Mutating an antibody Fv against Niastella yeongjuensis acylphosphatase

The starting design was an antibody Fv sitting over a loop of the acylphosphatase from Niastella yeongjuensis and the helix that follows it. All structures and binding effects described here were computed, and none was measured.

Target sequence: MEQTISITVIGLVQGVYYRQSTKEKALELGISGIVKNLPNGNVHILATGTAHQLDELVHWCKQGPPHAKVNSVNVEPMEKQVFMSFVIQRS

Starting design: VH: QVQLQQSRAELARPGASVKMSCKASGYTFTDFAMQWVKQRPGQALEWIGYIYPGDGDTKNNQKFKDKATLTADKSSSTAYMQLSSLTSDDSAVYYCARNHNDIIYWGQGTTLTVSS VL: DIVLTQSPAILSVTPGDSVSLSCRASQSVDDEFHWYQQRSHESPRLLITYATILQSGIPSRFSGNGSGTDFTLNINSVETEDFGMYFCQQDRRGLWTFGGGTKLEIK

Predicted structure:
Amino acid sequence: MEQTISITVIGLVQGVYYRQSTKEKALELGISGIVKNLPNGNVHILATGTAHQLDELVHWCKQGPPHAKVNSVNVEPMEKQVFMSFVIQRS
Amino acid sequence: QVQLQQSRAELARPGASVKMSCKASGYTFTDFAMQWVKQRPGQALEWIGYIYPGDGDTKNNQKFKDKATLTADKSSSTAYMQLSSLTSDDSAVYYCARNHNDIIYWGQGTTLTVSS
Amino acid sequence: DIVLTQSPAILSVTPGDSVSLSCRASQSVDDEFHWYQQRSHESPRLLITYATILQSGIPSRFSGNGSGTDFTLNINSVETEDFGMYFCQQDRRGLWTFGGGTKLEIK
């Protein structure tokens, strides 16, 4: 059973290839969704997958890529959404 | 508006060192890596390396490992590149650049001429 | 290291011709790939980011396509101002490489 979550990543997370690394991790896990930079400096993710896949993604988000400094990861359940793949929403 | 303002043209002798600068404005300097690029007249662009000003971490193209030293001063929002043991092969235009939210910004370039 | 190979090295055309410039990466760069124009004695000018995104102020006769390893820059109906050098670039994980360039020249 697949579900959708909203993940907000707070910290030094833009300019460190966070979105690109998230896409790689999500595809590795079989997760679909979207990741984008927010104007406030945070990274936002909508992710659809199984509970296990999504738990793995959230765990990874707490560390992120090498130059990221993640302060917090906020997760909220969402109404299920279907995505064709995992994509970066570019500005 | 993001701007990268580079220091003036330099004239140097073989064996000397030069330090050039790239002053950033219009964004938070420490949030993004600063890239450095070399271009000799009529040649392709060559990546030198980057610095993350927030933590000072650097990565250099192996070709430039012993040639270029990258530093940053957070208080002045300025990145620096020092070139050592200059030879005529170092005569080139040097650019700073960065990818800021999927837009790539370039400085205007600093011309270095190394001649005896 | 990711190597970018541009072809052809020189492309001689008449204004009004439509042309395609090729760049091939030695391994996948996904869409982290950009095109530049450089006229004589000028700084590089960014044309296309992320393989397909036309930059502000760049004429619509320019377009890009491709992903992964094979990328193309298209110029529909070349104008006299388009002659010069064209470079491709990849920037995966901030580790940049550039292609050797294609010279677009008249005739």

Numbering runs sequentially along each chain, without an antibody numbering scheme. Binder residues always carry VH or VL, and residues with no chain label belong to the target.

VH covered the loops. In CDR-H1, VH D31 lay against strand residue L12 and VH F32 against G15. In CDR-H2, VH Y52 hydrogen-bonded to the G15 backbone and leaned on H67, which also bonded to VH D57. In CDR-H3, VH N101 hydrogen-bonded to N37, while VH D102 formed salt bridges with R19 and R90.

VL faced the helix, pairing VL D30 with K23, VL E32 with Q20, and VL R92 and VL R93 with E24. VL D31 and VL Y50 met R90, and the backbone of VL G94 bonded to Y17. Each round was built on the current lead, the best design up to that point, and compared with it.

Round 1. VL D30N + VL Y50F was predicted to bind much more weakly. VL D30 had formed a salt bridge with K23, and VL Y50 had rested against R90. The variant could not be placed reliably on the target. Losing the charge opposite K23 may have hurt, but that could not be separated from losing the tyrosine hydroxyl.

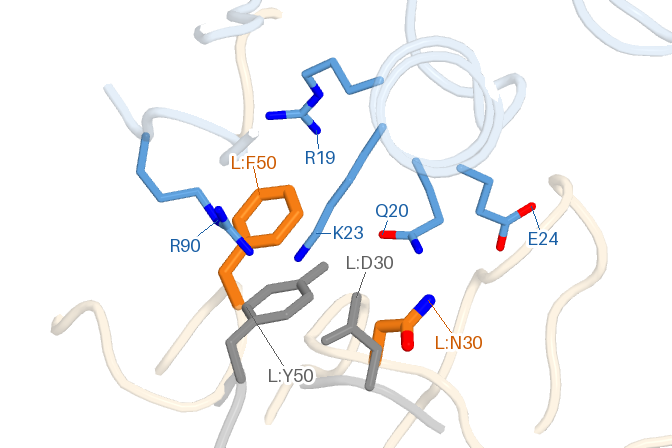
VL D30N + VL Y50F near R19, Q20, K23, E24 and R90, with old side chains in gray, new ones in orange and target residues in blue. Throughout, dashed lines are the polar contacts of just the one model drawn; the description keeps to bonds found in a majority of the models.

Round 2. With VH Y52F, predicted affinity fell sharply. The tyrosine had both touched H67 and hydrogen-bonded to the G15 backbone. Phenylalanine keeps the ring but lacks the hydroxyl, and no convincing complex emerged. In this setting, the bond to G15 probably helped anchor CDR-H2.

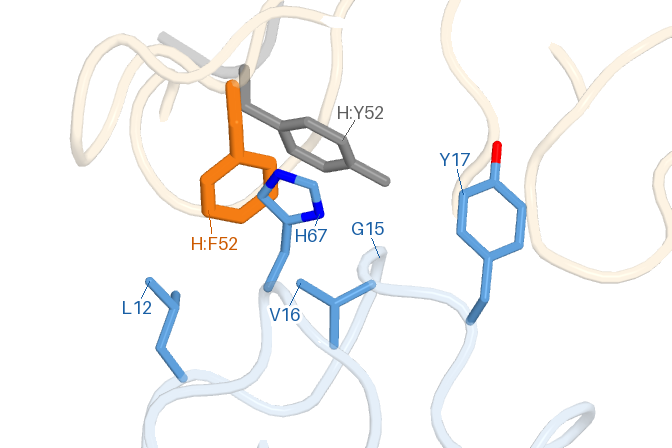
VH Y52F with L12, G15, V16, Y17 and H67.

Round 3. VH Y52I was expected to be a far weaker binder. Isoleucine offered neither a hydroxyl for G15 nor a flat ring for H67, and the binding mode became uncertain. Hydrophobic bulk alone apparently could not stand in for the tyrosine.

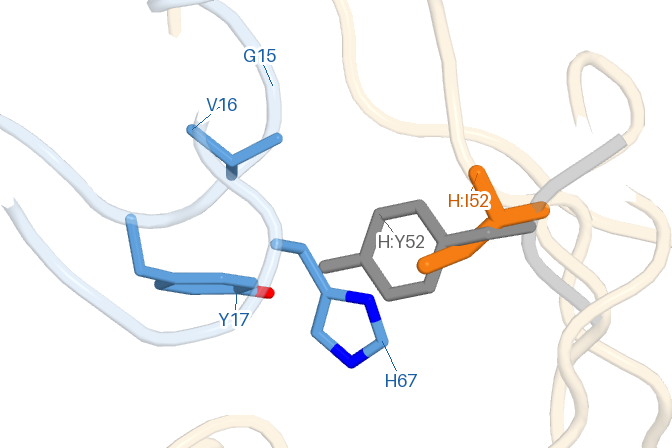
VH Y52I, laid onto the earlier design's pose, with G15, V16, Y17 and H67.

Round 4. VH N101D + VL R93G was predicted to bind far worse. The pair put a charge on the hydrogen-bond partner of N37 and removed a side chain that had formed a salt bridge with E24. Glycine could also have loosened CDR-L3. With no dependable pose, neither mutation could be singled out, and the starting design remained the current lead.

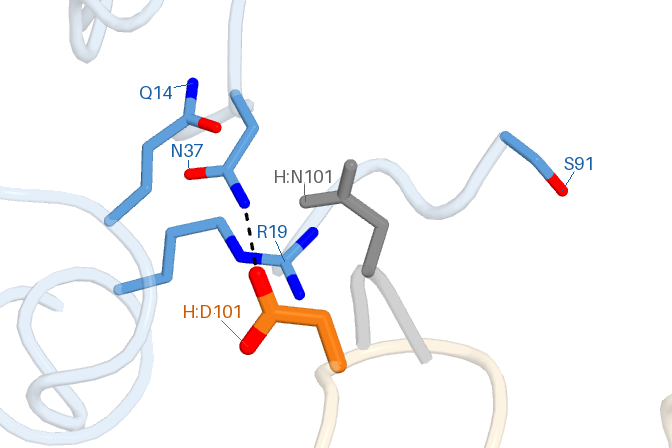
VH N101D with Q14, R19, N37 and S91.

Round 5. For VH A33Y + VH Y52F, predicted affinity rose, and the pair was carried forward. VH A33 had only grazed G15, whereas VH Y33 lay against V16, Y17 and H67 and hydrogen-bonded to H67. VH F52 gave up the G15 bond but sat against V16 and H67. Elsewhere, VH D55 gained a bond to H67 and VL E32 a salt bridge with R90, while VL R92 lost its bridge to E24. Since VH Y52F alone had done so poorly, the new tyrosine evidently made the difference, probably by filling empty space and supplying another anchor.

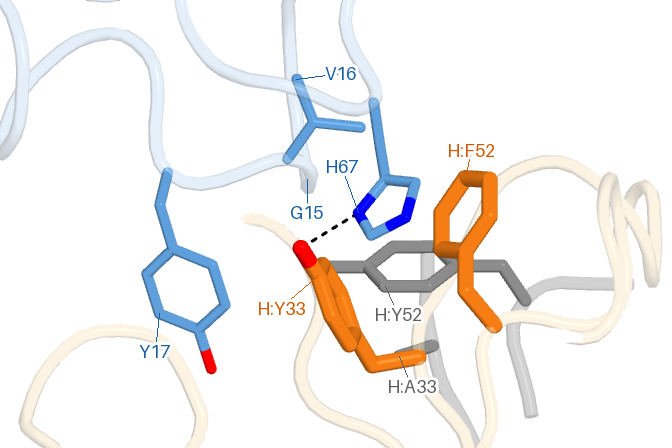
VH A33Y + VH Y52F with G15, V16, Y17 and H67.

Round 6. VH N101D + VL G94L was predicted to bind more tightly and became the current lead. VH N101 had by then been only loosely in contact, and the aspartate restored a hydrogen bond to N37. VL L94 laid a nonpolar side chain against Y17, where glycine had offered just a backbone bond, and the VL R93 backbone took that bond over. VL E32 shifted from Q20 and R90 to Y17, while VH Y33 lost its contact with that ring. Either mutation could have supplied the gain, but VH N101D, also present in round 4, was clearly tolerable in this setting.

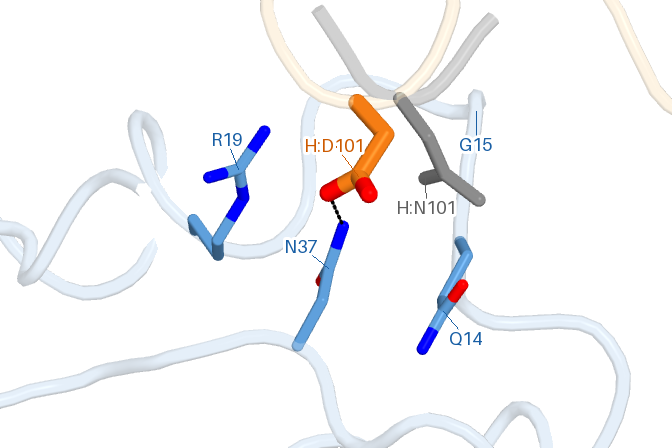
VH N101D with Q14, G15, R19 and N37.

Round 7. Predicted affinity dropped steeply with VH Y33V + VL R93Q. Valine just brushed G15, giving up the tyrosine's hold on V16 and H67. VL Q93 kept the arginine's contacts with Y17 but, being neutral, lost the salt bridge with E24. Both losses plausibly contributed.

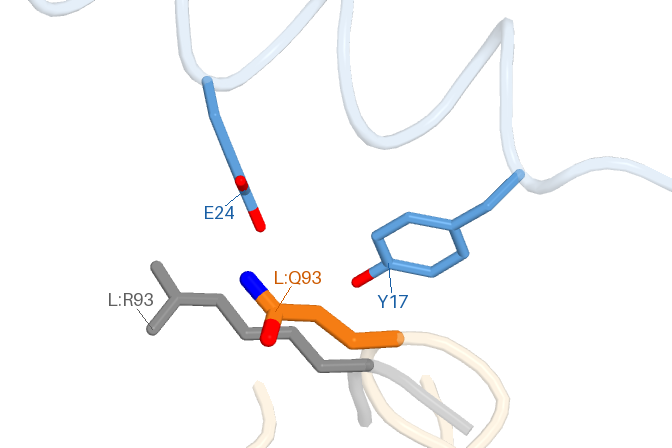
VL R93Q with Y17 and E24.

Round 8. VH Y33L was predicted to bind worse. Leucine made only a glancing contact with G15, and the packing against V16 and H67 disappeared along with the hydrogen bond. As a single mutation, this tested VH Y33 directly, suggesting that the position needed the ring's reach, its hydroxyl or both.

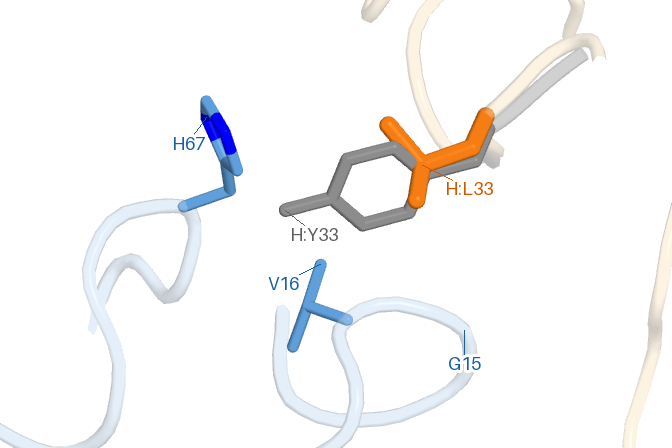
VH Y33L with G15, V16 and H67.

Round 9. VH Y33S + VH D102F was expected to be a much weaker binder, and its position on the target was unresolved. Serine has a hydroxyl but was probably too short to reach H67 as tyrosine had. Phenylalanine removed the carboxylate that had bridged R19 and R90. The damage could not be divided between them.

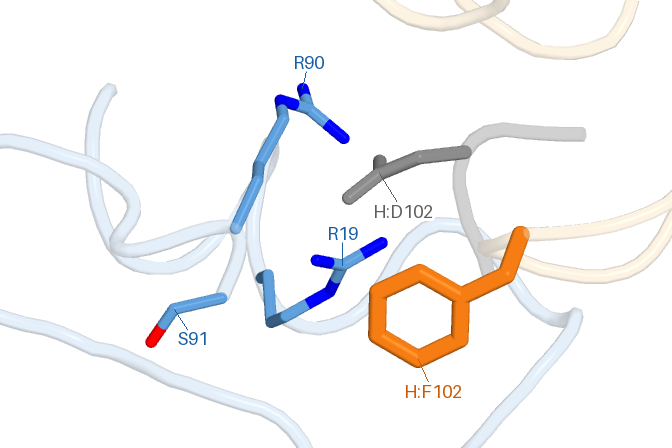
VH D102F with R19, R90 and S91.

Round 10. After VH F52L, predicted affinity fell a long way. Leucine still touched H67 but no longer reached V16. The unchanged VH Y33 also lost its packing and hydrogen bond with H67. The two rings therefore seemed to work as a unit, with VH F52 helping to hold the tyrosine and histidine together.

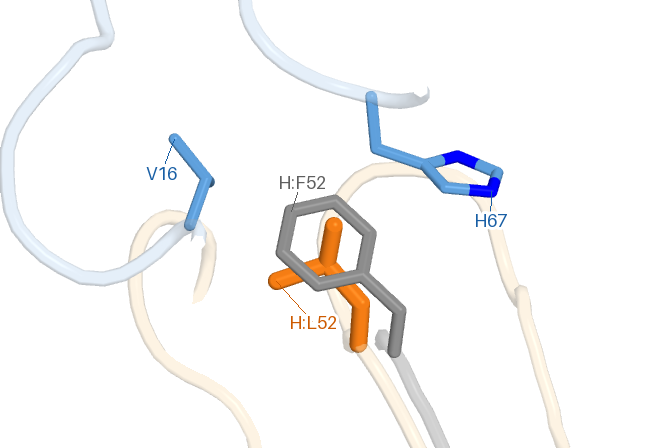
VH F52L with V16 and H67.

Round 11. VH Y33A + VH F52Y, which restored the starting residues at both positions, was predicted to bind far more weakly. Alanine made no lasting contact with the target. VH Y52 touched H67 but missed V16 and did not recover its original bond to G15. The result again supported the aromatic pair from round 5.

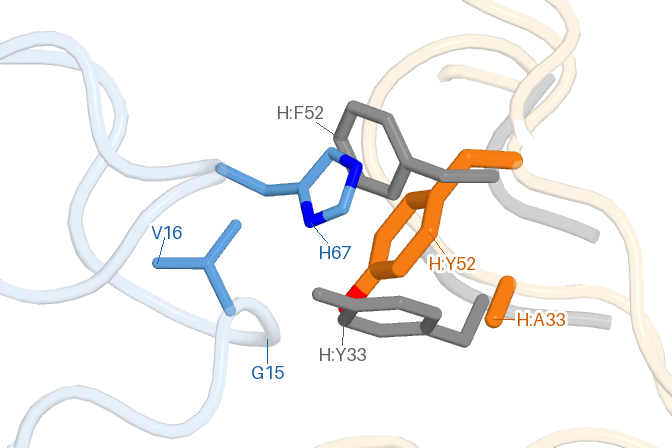
VH Y33A + VH F52Y with G15, V16 and H67.

Round 12. VH F32D was predicted to bind better, and it was kept. Phenylalanine had lain against G15, whereas aspartate merely skimmed Q14 and G15. Meanwhile VH H100 settled against Q14. Removing the ring may have let CDR-H3 fit the loop more closely, though the aspartate's own contacts did not explain the gain.

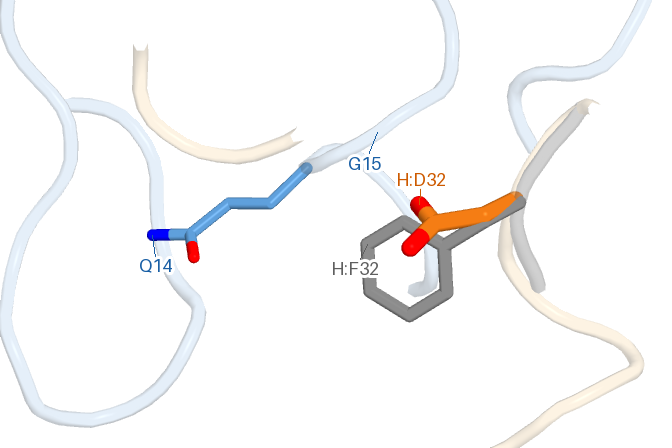
VH F32D with Q14 and G15.

Round 13. The VL R92T variant was expected to be a weaker binder. Both arginine and threonine made only marginal contact with Y17, and VL E32 actually gained contacts with Q20, so the contacts gave no clear reason. One possibility was the loss of positive charge near E24, which VL R92 had paired with at the start.

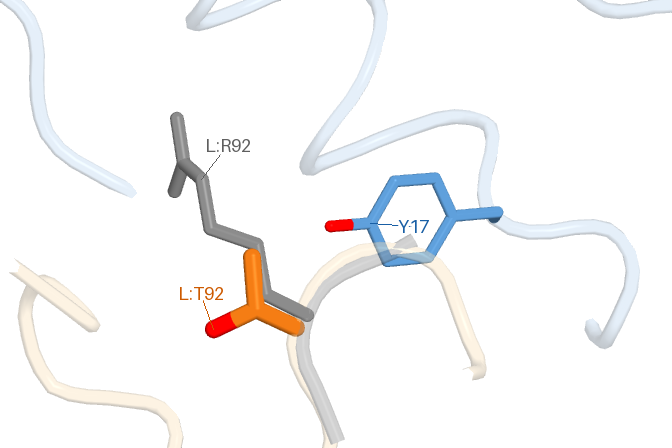
VL R92T with Y17.

Round 14. VH F52N + VL L94I was predicted to bind much worse, and no trustworthy pose was found. Asparagine replaced the ring beside V16 and H67 with a small polar group, while isoleucine changed the shape of the side chain facing Y17. Round 10 made the lost ring the likelier cause, but VL L94I was never tested alone.

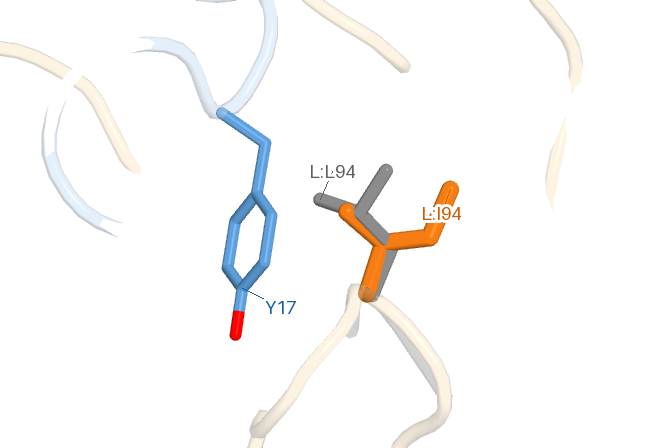
VL L94I, laid onto the earlier design's pose, with Y17.

Round 15. With VH N99Q + VL Y50T, predicted affinity went up, giving a new current lead. VH N99 had made no consistent contact, and glutamine only just reached G15. VL T50 still touched R90 despite its smaller size. The larger changes were nearby: VH H100 and VH D101 closed onto G15, and VH D101 traded its N37 bond for one to the G15 backbone. VH D55 lost its bond to H67, and VH D102 its packing against R90. A better-seated CDR-H3 may explain the gain, though neither mutation could be credited separately.

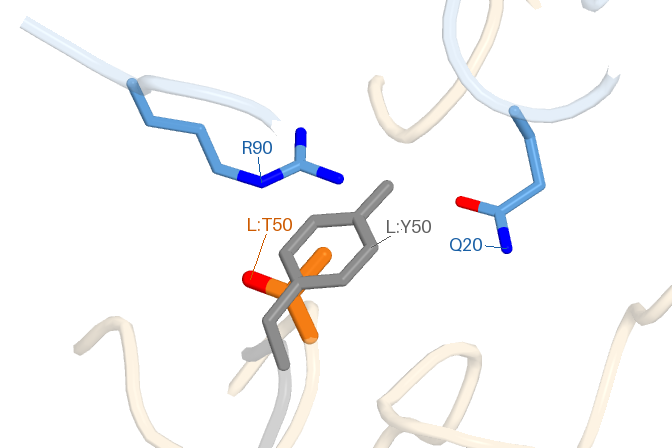
VL Y50T with Q20 and R90.

Round 16. VH D32I + VH F52L was predicted to bind much more weakly. Isoleucine lost the aspartate's faint contact with G15, and leucine again kept H67 but missed V16. VH D101 lost a bond to the V16 backbone, although VH H100 gained one to G15. VH F52L had been very costly alone, so this said little about VH position 32.

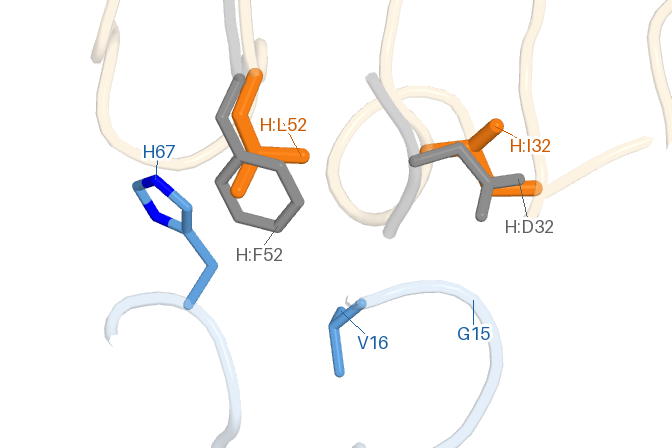
VH D32I + VH F52L with G15, V16 and H67.

Round 17. VH Y33Q + VH D101S brought a large fall in predicted affinity. Glutamine failed to replace the tyrosine against V16 and H67. VH D101 had been bonding to the backbone of G15, V16 and Y17 and forming a salt bridge with R19, whereas serine bonded only to N37. A carboxylate suits backbone NH groups beside an arginine, and a short neutral side chain probably could not match it. Still, the loss of VH Y33 confounded the comparison.

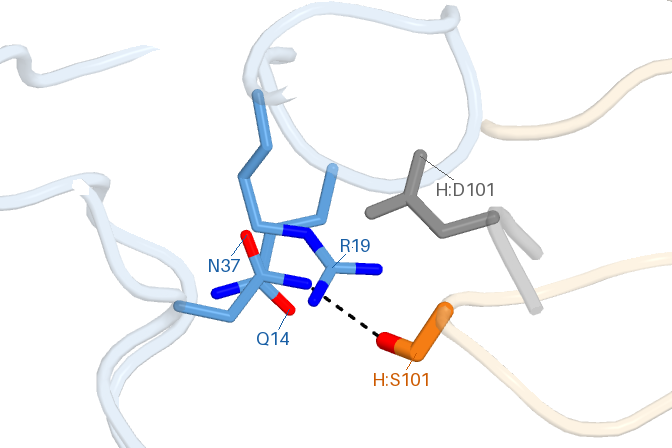
VH D101S with Q14, R19 and N37, showing the old binder laid onto the new pose.

Round 18. VH D55Q + VH D102Q left predicted affinity about the same, so the current lead stayed. VH Q55 rested against H67, which the aspartate had hardly reached. VH Q102 replaced the salt bridges to R19 and R90 with hydrogen bonds. Either the charge there was dispensable as long as polar contacts remained, or a gain at one position offset a loss at the other.

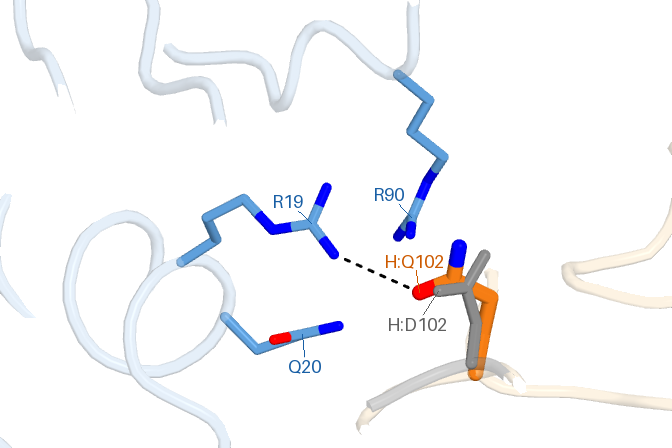
VH D102Q with R19, Q20 and R90.

The best design overall came from round 15 and carried VH F32D + VH A33Y + VH Y52F + VH N99Q + VH N101D + VL Y50T + VL G94L. It was predicted to bind far more tightly than the starting design, with a confidently modelled interface.

Final design: VH: QVQLQQSRAELARPGASVKMSCKASGYTFTDDYMQWVKQRPGQALEWIGYIFPGDGDTKNNQKFKDKATLTADKSSSTAYMQLSSLTSDDSAVYYCARQHDDIIYWGQGTTLTVSS VL: DIVLTQSPAILSVTPGDSVSLSCRASQSVDDEFHWYQQRSHESPRLLITTATILQSGIPSRFSGNGSGTDFTLNINSVETEDFGMYFCQQDRRLLWTFGGGTKLEIK

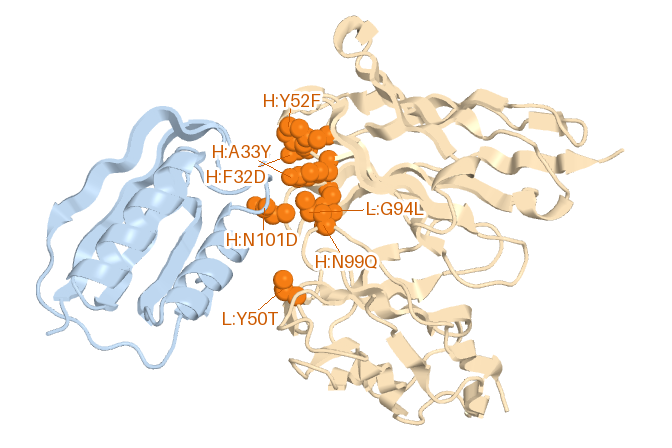
The whole final complex, with the target in pale blue, the binder in pale orange and side chains that differ from the start as orange spheres.

On this target, the predictions most clearly favored an aromatic pair against V16 and H67: tyrosine at VH 33 and phenylalanine at VH 52, with VH D57 also bonding to the histidine. Every variant that replaced either ring was predicted to bind worse, and the phenylalanine paid off only alongside the tyrosine. At the Q14 to Y17 loop, they favored aspartate over phenylalanine at VH 32. The best model also had VH H100 against the loop, the VH D101 carboxylate meeting its backbone and R19, and VL L94 against Y17, although those residues were not tested singly.

Around that core, the favored designs matched the target's charges, with VL D30 opposite K23 and VL R92 and VL R93 opposite E24. VH 102 offered oxygen atoms to R19 and R90, whether from aspartate or possibly glutamine, and a small threonine at VL 50 sufficed beside R90. The predictions argued against aliphatic or small polar substitutes for the aromatic pair and, less directly, against removing the charges facing the helix or putting a nonpolar ring between the target's arginines.